Side-chain changes in an antibody Fv directed at a DUF6980 domain-containing protein

A lone arginine stands among the acidic side chains of a helix near the N terminus of the target, a DUF6980 domain-containing protein. The site takes in this helix, the loops on either side, and a nearby strand and short helical segments.

The target sequence is: MNKHCCRDMEDAITLDCDQHIDVLECPDVLVSYIPKFDEYGLIIHDGGSSSLEIRFCPWCGSKLPESKREAWFGRLEELGFDDPSEQNIPEEFESDAWYRNT

The starting binder is an antibody Fv: VH: QVQLVQSGAEVKKPGASVKVSCKASGYQYTNQVMNWMRQAPGQGLEWMGWIYHYNDLDTYADKFQGRVTFTLDTSISTAYMELSRLRSDDTAVYYCARYGPRRPYRALAYWGQGTLVTVSS VL: DVVMTQSPLSLPVTLGQPASISCRSSQSLLYSFGINDLHWYLQKPGQSPQLLIYLASNRYSGVPDRFSGSGSGTDFTLKISRVEAEDVGVYYCMQDRHRQATFGQGTKLEIK

Computed backbone of the complex, before any changes:
Amino acid sequence: MNKHCCRDMEDAITLDCDQHIDVLECPDVLVSYIPKFDEYGLIIHDGGSSSLEIRFCPWCGSKLPESKREAWFGRLEELGFDDPSEQNIPEEFESDAWYRNT
Amino acid sequence: QVQLVQSGAEVKKPGASVKVSCKASGYQYTNQVMNWMRQAPGQGLEWMGWIYHYNDLDTYADKFQGRVTFTLDTSISTAYMELSRLRSDDTAVYYCARYGPRRPYRALAYWGQGTLVTVSS
Amino acid sequence: DVVMTQSPLSLPVTLGQPASISCRSSQSLLYSFGINDLHWYLQKPGQSPQLLIYLASNRYSGVPDRFSGSGSGTDFTLKISRVEAEDVGVYYCMQDRHRQATFGQGTKLEIK
Repeated sequence: MNKHCCRDMEDAITLDCDQHIDVLECPDVLVSYIPKFDEYGLIIHDGGSSSLEIRFCPWCGSKLPESKREAWFGRLEELGFDDPSEQNIPEEFESDAWYRNT
Repeated sequence: QVQLVQSGAEVKKPGASVKVSCKASGYQYTNQVMNWMRQAPGQGLEWMGWIYHYNDLDTYADKFQGRVTFTLDTSISTAYMELSRLRSDDTAVYYCARYGPRRPYRALAYWGQGTLVTVSS
Repeated sequence: DVVMTQSPLSLPVTLGQPASISCRSSQSLLYSFGINDLHWYLQKPGQSPQLLIYLASNRYSGVPDRFSGSGSGTDFTLKISRVEAEDVGVYYCMQDRHRQATFGQGTKLEIK
């Protein structure tokens, strides 16, 4: 099955850049996809890693999945991880594996 | 000048796995989408999917979902395609290919030389 | 999946004469600003495919001007104004407008 809603979205999240090793430093890259949260965002190019979640594709108008960010923290808390940034969390939580096929 | 060099021919038995490599040169970064295709003997071209380095984004054609895995080792500019649970109808030449240098087109301008994978008992 | 149908599948051509290959898509390949996401490749005997035409009508670098592409939406044509011996091979159209890229069956061009 197609993972992303349309070709324009696919192109935006896979933009080629031969000027920057870190994609977030490339000013032409405007949209991010974060697989562990199933989250689409508009990148804020302020020197950090900030983005603004979007709920609809700006090209095809399809509704995008709701970010799993809150569920991610909730599941880790249930497993005893209340500070994931400081803890060694299960590897499946660093990708879409923790919610794939559920 | 961009060149894609693939690993050598493979002979496999049904049920095994094969991993084909595709090394890029003439290009400093592997920040490009790498496409994979195959071509069975006497048949046409078939798209298998692509991989992108950032966030390990990938897409697989429905026919191969669950049997194919794409990986990338950016430290050596090499992409890999692994196909598991091989069947005799997986006998084909496998190609890696990359888009041309300019947006907005996704035409496959650079192709590897192909890797023949033969699946037989 | 988008089905790409080529015609003819076999094309014997007299050296020096024109050739024409048709490609029909089961869905429109037309996108913004008149762009059609249709590409043509040539696979010469024993070689990897090589890009000839991108976005329906643009010749890729190094492709002779005797090759031209035209069409829009669902109907596309590749033309060779004067066939040369080096043009022998299998021609494929490919769409990438829709998520799962698909190729036509191929048209085998031979000198008769």

Numbering is sequential along each chain and follows no antibody scheme. However plausible they appear, all structures and binding effects described here are computed predictions, and none has been measured. Each step alters the best design so far, called the parent sequence, and is judged against it.

Carrying heavy-chain Y54L, the binder of the first step is predicted to be impaired in binding relative to the parent sequence. The tyrosine, in CDR-H2, rests against target V23 and L24, whereas the leucine variant cannot be placed reliably. Leucine is also hydrophobic, so this patch probably needs the reach or flat face of the ring. The tyrosine stays.

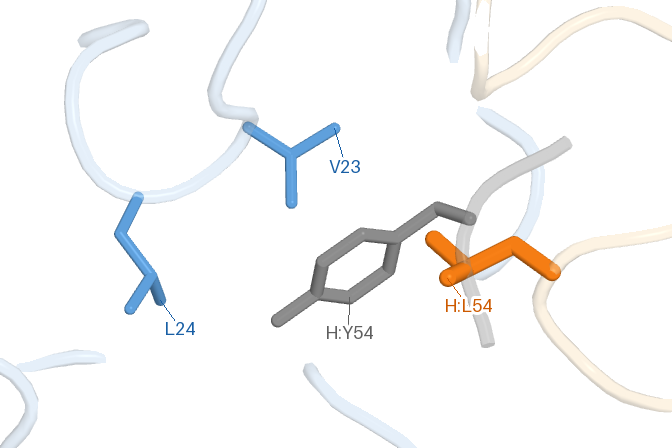
Heavy-chain Y54L is shown with the old side chain in gray, the new one in orange, and target V23 and L24 in blue. Dashes in these pictures mark polar contacts in a single prediction; the description keeps to bonds found in a majority of the models.

In the second step, the in silico affinity of the heavy-chain N31I/light-chain R99S variant declines. Heavy-chain N31 in CDR-H1 hydrogen bonds to the backbone of target H20. Light-chain R99 in CDR-L3 forms a salt bridge with target E10 and hydrogen bonds to target N2 and the H4 backbone. Isoleucine lacks the amide and serine the charge, but the variant's pose is uncertain and either loss could be responsible.

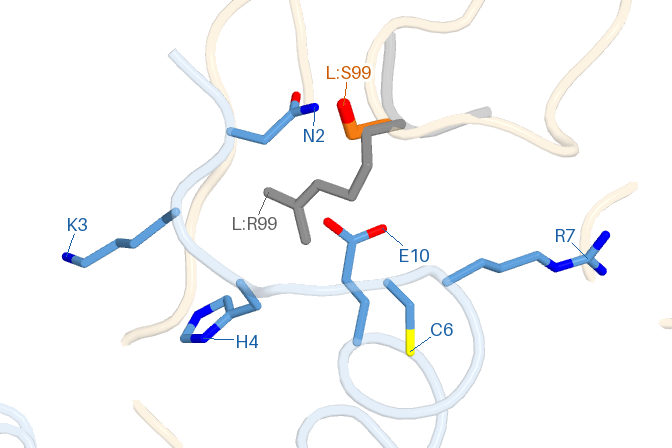
Light-chain R99S is shown near target N2, H4 and E10, with the variant laid onto the earlier design's pose.

Variant heavy-chain Y29D/Y52V, the third step, behaves in the model as a compromised binder. In the parent sequence, Y29 of CDR-H1 lies against target D18 and I21, while Y52 of CDR-H2 covers target T14 and hydrogen bonds to the L15 backbone. No dependable complex emerges. Aspartate might be repelled by target D18, and valine can supply neither a ring nor a hydroxyl.

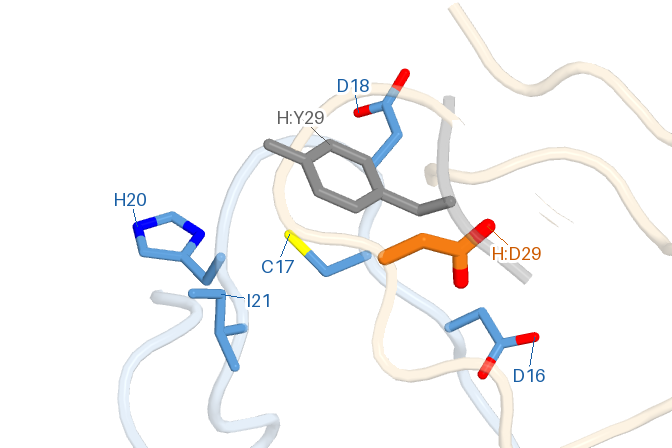
Heavy-chain Y29D is shown with target D16, D18, H20 and I21.

At the fourth step, the model says heavy-chain Y52E weakens the interface with the target. The glutamate's contacts are unresolved, but this single change isolates the position. A carboxylate is presumably a poor substitute for a ring lying on target T14, and it cannot donate a hydrogen bond to the target backbone.

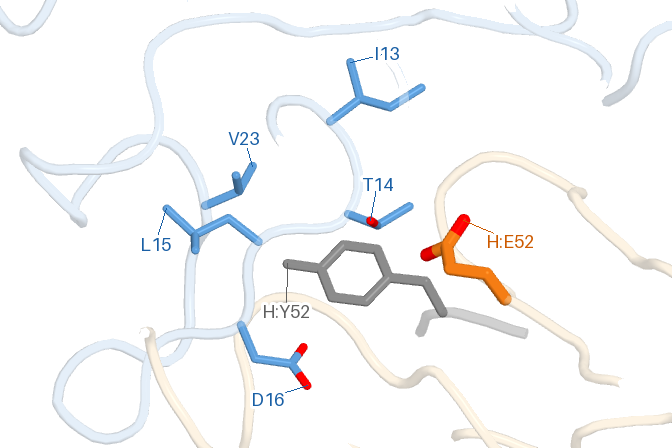
Heavy-chain Y52E is shown with target T14, L15 and D16.

The heavy-chain Y29R/R106K variant of the fifth step is predicted to be a weaker binder than the parent sequence. R106 of CDR-H3 forms a salt bridge with target D11 while lying against the like-charged target R7. Lysine keeps the charge without the broad guanidinium group, and arginine at heavy-chain 29 removes the ring beside target I21. With no trustworthy pose, neither change can be singled out.

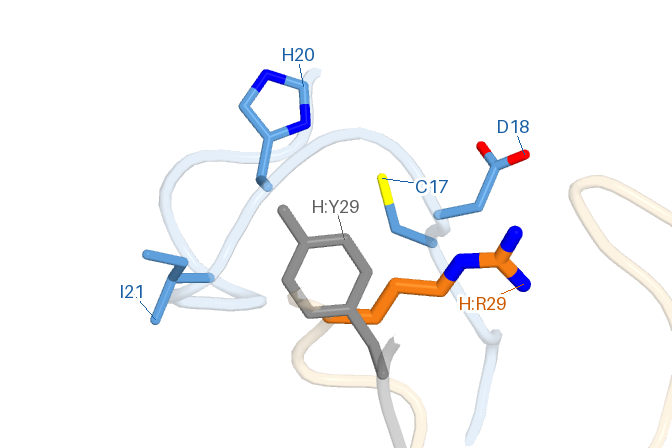
Heavy-chain Y29R is shown with target D18, H20 and I21.

Carrying heavy-chain W50K in the sixth step, the binder is expected to bind less well. This CDR-H2 tryptophan lies across target E10 and T14, a helical turn apart. Lysine could in principle pair with the glutamate, yet the variant finds no settled position, which suggests that the broad indole surface is worth more here than a complementary charge.

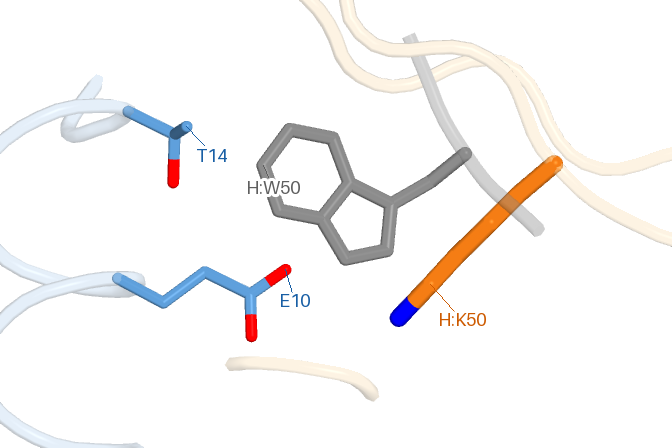
Heavy-chain W50K is shown with target E10 and T14.

In the seventh step, the computed affinity of heavy-chain Y27N/Y52G falls below that of the parent sequence. Y27 of CDR-H1 has no persistent contact with the target, though it may support its own loop. Glycine at heavy-chain 52 removes the whole side chain that meets target T14 and L15. That is the more obvious cause, but the changes come together and the bound geometry is unclear.

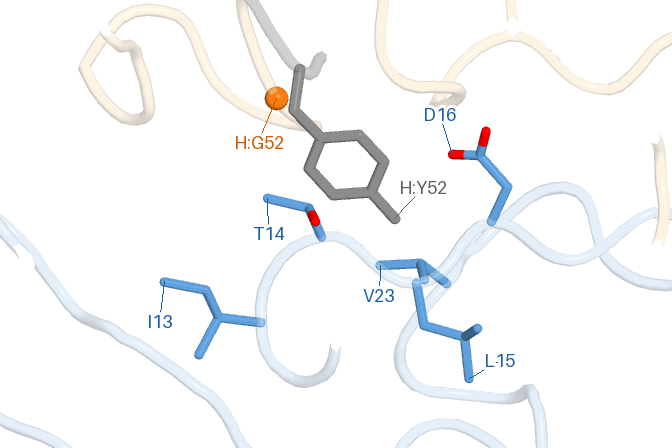
Heavy-chain Y52G is shown with target I13, T14 and L15.

Variant heavy-chain Y52L, the eighth step, is modelled as a poorer binder. It too has no reliable placement against target T14 and L15. Since both a charged and a hydrophobic replacement lose when made alone, the position appears to depend on tyrosine's aromatic shape, its hydroxyl, or both.

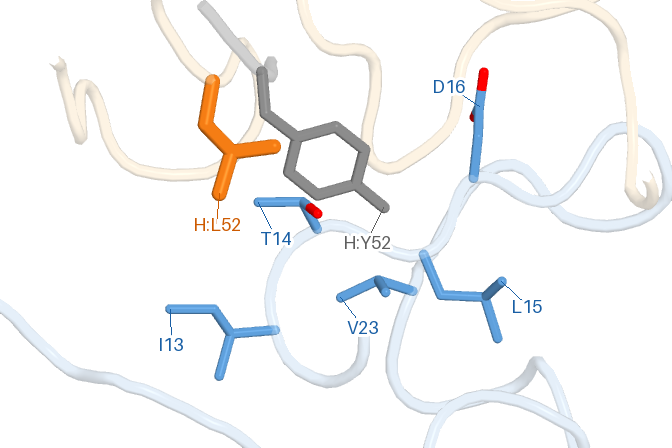
Heavy-chain Y52L is shown with target T14, L15 and V23.

For the ninth step, the model indicates that heavy-chain Y29A/T59R weakens the interface. Alanine gives up the ring that meets target D18 and I21. T59 of CDR-H2 only grazes target E10, and an arginine there might either reach that carboxylate or crowd its neighbours. The structure is too uncertain to decide.

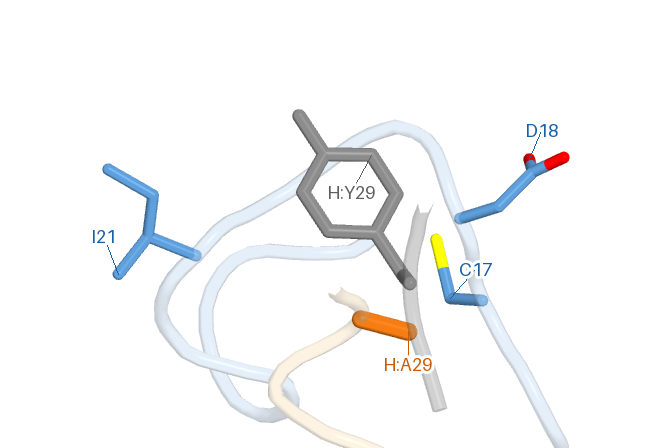
Heavy-chain Y29A is shown with target C17, D18 and I21.

The heavy-chain Q32D/R103V variant of the tenth step is predicted to be a far weaker binder. Q32 of CDR-H1 lies against target D16, and R103 of CDR-H3 against target L15. No clear pose is obtained, but the pair adds a negative charge and removes a positive one beside an acidic loop, so repulsion and lost packing are both plausible. The starting design remains the parent sequence.

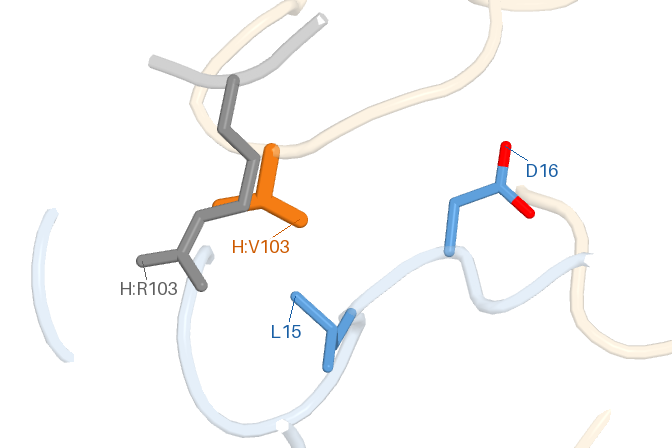
Heavy-chain R103V is shown with target L15 and D16.

Carrying heavy-chain L57D in the eleventh step, the binder is improved in predicted binding. The CDR-H2 leucine touches target I13 and Y33. Aspartate keeps the contact with target Y33 and adds a salt bridge to target K3 and a hydrogen bond to target H4. A seemingly hydrophobic position thus has polar partners within reach, and engaging them probably explains the gain.

The surrounding contacts also shift. Heavy-chain Q32 and Y54 gain hydrogen bonds to target D16 and D22, respectively. Meanwhile heavy-chain Y29 leaves target I21, heavy-chain V33 loses its backbone bond to target D16, and light-chain D96 loses its salt bridge to target R7. The variant becomes the parent sequence.

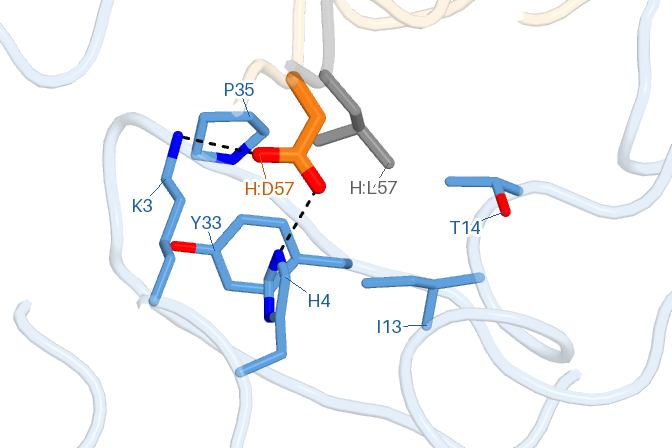
Heavy-chain L57D is shown with target K3, H4, I13 and Y33.

In the twelfth step, the in silico affinity of heavy-chain D56R/light-chain S32R improves over the parent sequence. Light-chain S32 in CDR-L1 has no lasting partner, whereas arginine reaches target D8 to form a salt bridge. Heavy-chain 56 in CDR-H2 makes no stable contact before or after, and heavy-chain N31 loses its bond to target H20. The new bridge is the visible explanation, although the charge reversal may also suit an acidic target. Both changes are carried forward.

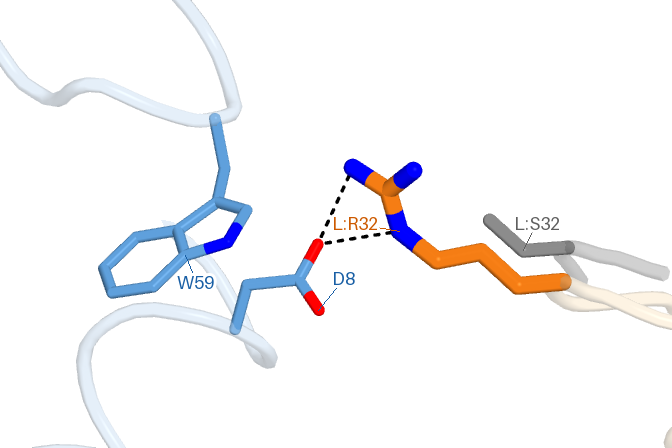
Light-chain S32R is shown with target D8 and W59.

Variant light-chain R99S, the thirteenth step, behaves in the model as a binder roughly equivalent to the parent sequence. Arginine's salt bridge with target E10 disappears, but serine hydrogen bonds to target N2 and E10, and light-chain D96 regains its bridge to target R7. These exchanges seem to balance, and the arginine is retained. The result casts suspicion on heavy-chain N31I in the second step, although the parent sequence has since changed.

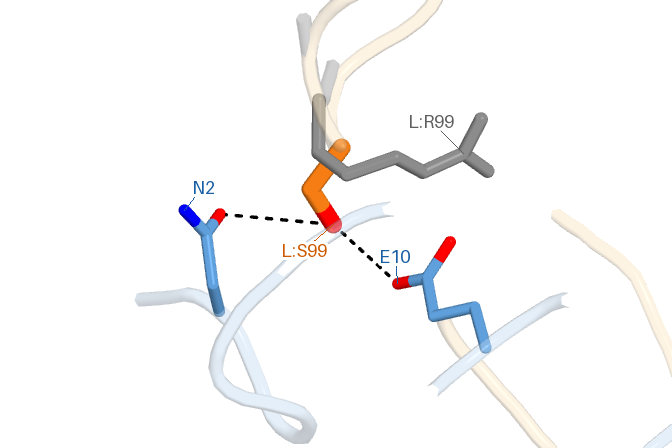
Light-chain R99S is shown with target N2 and E10.

At the fourteenth step, the model says heavy-chain Y52N/Y54K weakens the interface. Asparagine merely brushes target I13 and T14, without the bond to the L15 backbone. Lysine keeps none of the tyrosine's contacts with target D22, V23 and L24, despite a charge that could suit the aspartate. Target E10 also loses its packing with heavy-chain W50 and its salt bridge with light-chain R99, suggesting a wider loosening. Neither change is kept.

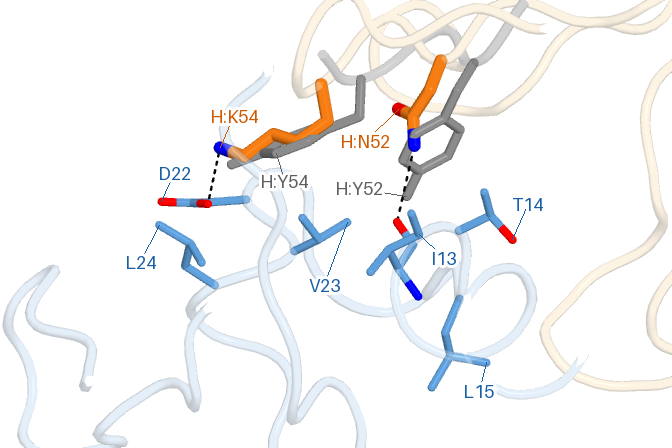
Heavy-chain Y52N/Y54K is shown with target T14, L15, D22, V23 and L24.

The heavy-chain W50L/Y105G variant of the fifteenth step is computed to be a far weaker binder than the parent sequence. Leucine offers less surface than tryptophan to target E10 and T14. Y105 of CDR-H3 makes only glancing contact with target R7, but glycine could make that loop more flexible. The variant cannot be positioned with confidence, so both explanations are tentative, and it is set aside.

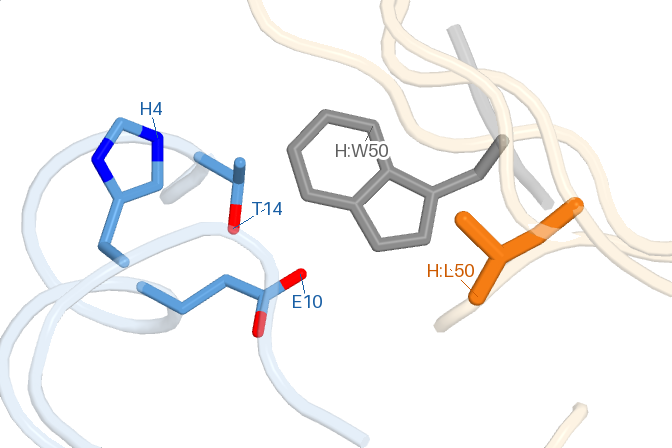
Heavy-chain W50L is shown with target H4, E10 and T14.

Carrying heavy-chain Y29S/light-chain Y31H in the sixteenth step, the binder is predicted to bind better. Heavy-chain Y29 by now has no consistent target contact, and neither does serine. In CDR-L1, histidine preserves the hydrogen bond to target D8 but gives up the tyrosine's packing against target R7 and D8. Light-chain R99 trades its salt bridge with target E10 for hydrogen bonds to the backbone of target H4 and C5. Heavy-chain R106 also leaves target E10, and light-chain D37 loses a bridge to target R7. These mixed shifts do not clearly explain the gain. Both changes enter the parent sequence.

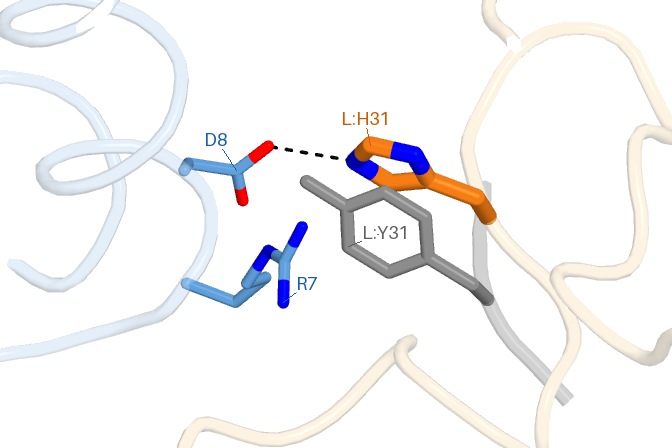
Light-chain Y31H is shown with target R7 and D8.

In the seventeenth step, the computed affinity of heavy-chain Y54W/D57L declines sharply. Tryptophan still covers target V23 and L24 but loses the hydrogen bond to target D22. Leucine returns to target I13 and Y33, abandoning the polar contacts with target K3 and H4. Reversing the eleventh step probably accounts for part of the loss, while the tryptophan's own share is unknown. The variant is discarded.

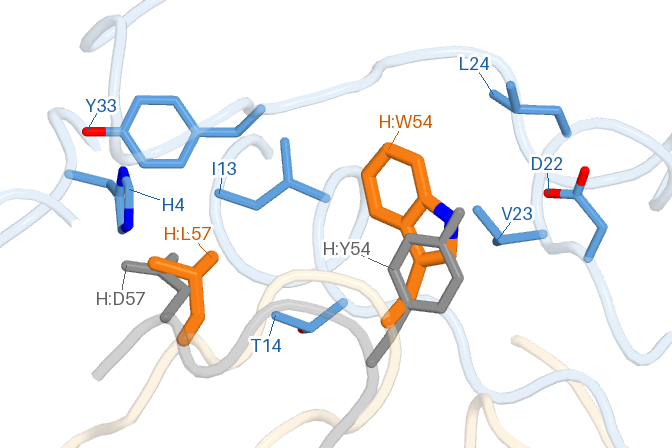
Heavy-chain Y54W/D57L is shown with target H4, I13, D22, V23, L24 and Y33.

The best design is therefore that of the sixteenth step, which carries heavy-chain Y29S/D56R/L57D and light-chain Y31H/S32R. It is predicted to bind far better than the starting design, with an interface modelled at moderate confidence.

Its sequence is: VH: QVQLVQSGAEVKKPGASVKVSCKASGYQSTNQVMNWMRQAPGQGLEWMGWIYHYNRDDTYADKFQGRVTFTLDTSISTAYMELSRLRSDDTAVYYCARYGPRRPYRALAYWGQGTLVTVSS VL: DVVMTQSPLSLPVTLGQPASISCRSSQSLLHRFGINDLHWYLQKPGQSPQLLIYLASNRYSGVPDRFSGSGSGTDFTLKISRVEAEDVGVYYCMQDRHRQATFGQGTKLEIK

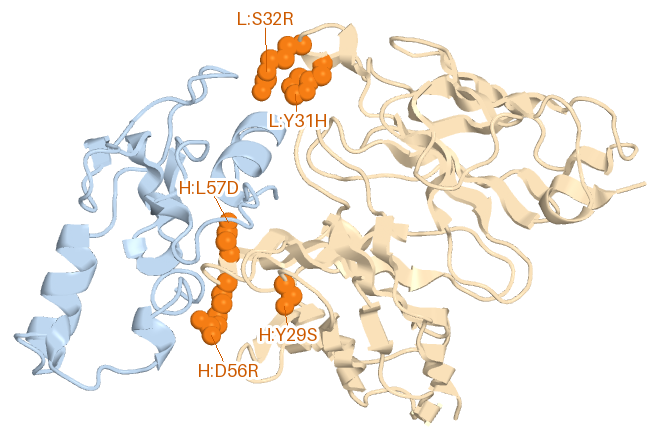
The whole final complex is shown with the target in pale blue, the binder in pale orange, and the side chains that differ from the start as orange spheres.

Against this target, the predictions favor an aromatic core in CDR-H2: heavy-chain W50 over target E10 and T14, heavy-chain Y52 against target T14 and the L15 backbone, and heavy-chain Y54 on target V23 and L24 with a hydrogen bond to D22. Around that core they favor matched polar groups, most clearly an aspartate at heavy-chain 57 facing target K3 and H4. Target D8 appears well served by a hydrogen-bonding side chain at light-chain 31 and an arginine at light-chain 32, although that evidence comes from paired changes. Light-chain 99 can accept arginine or serine, and heavy-chain 29 tolerates serine once it is out of contact.

The predictions disfavor aliphatic or charged replacements for the core rings, even where an opposite charge lies nearby, and a leucine in place of the aspartate at heavy-chain 57. Less certainly, they also disfavor making the binder more acidic beside target D16 and D18.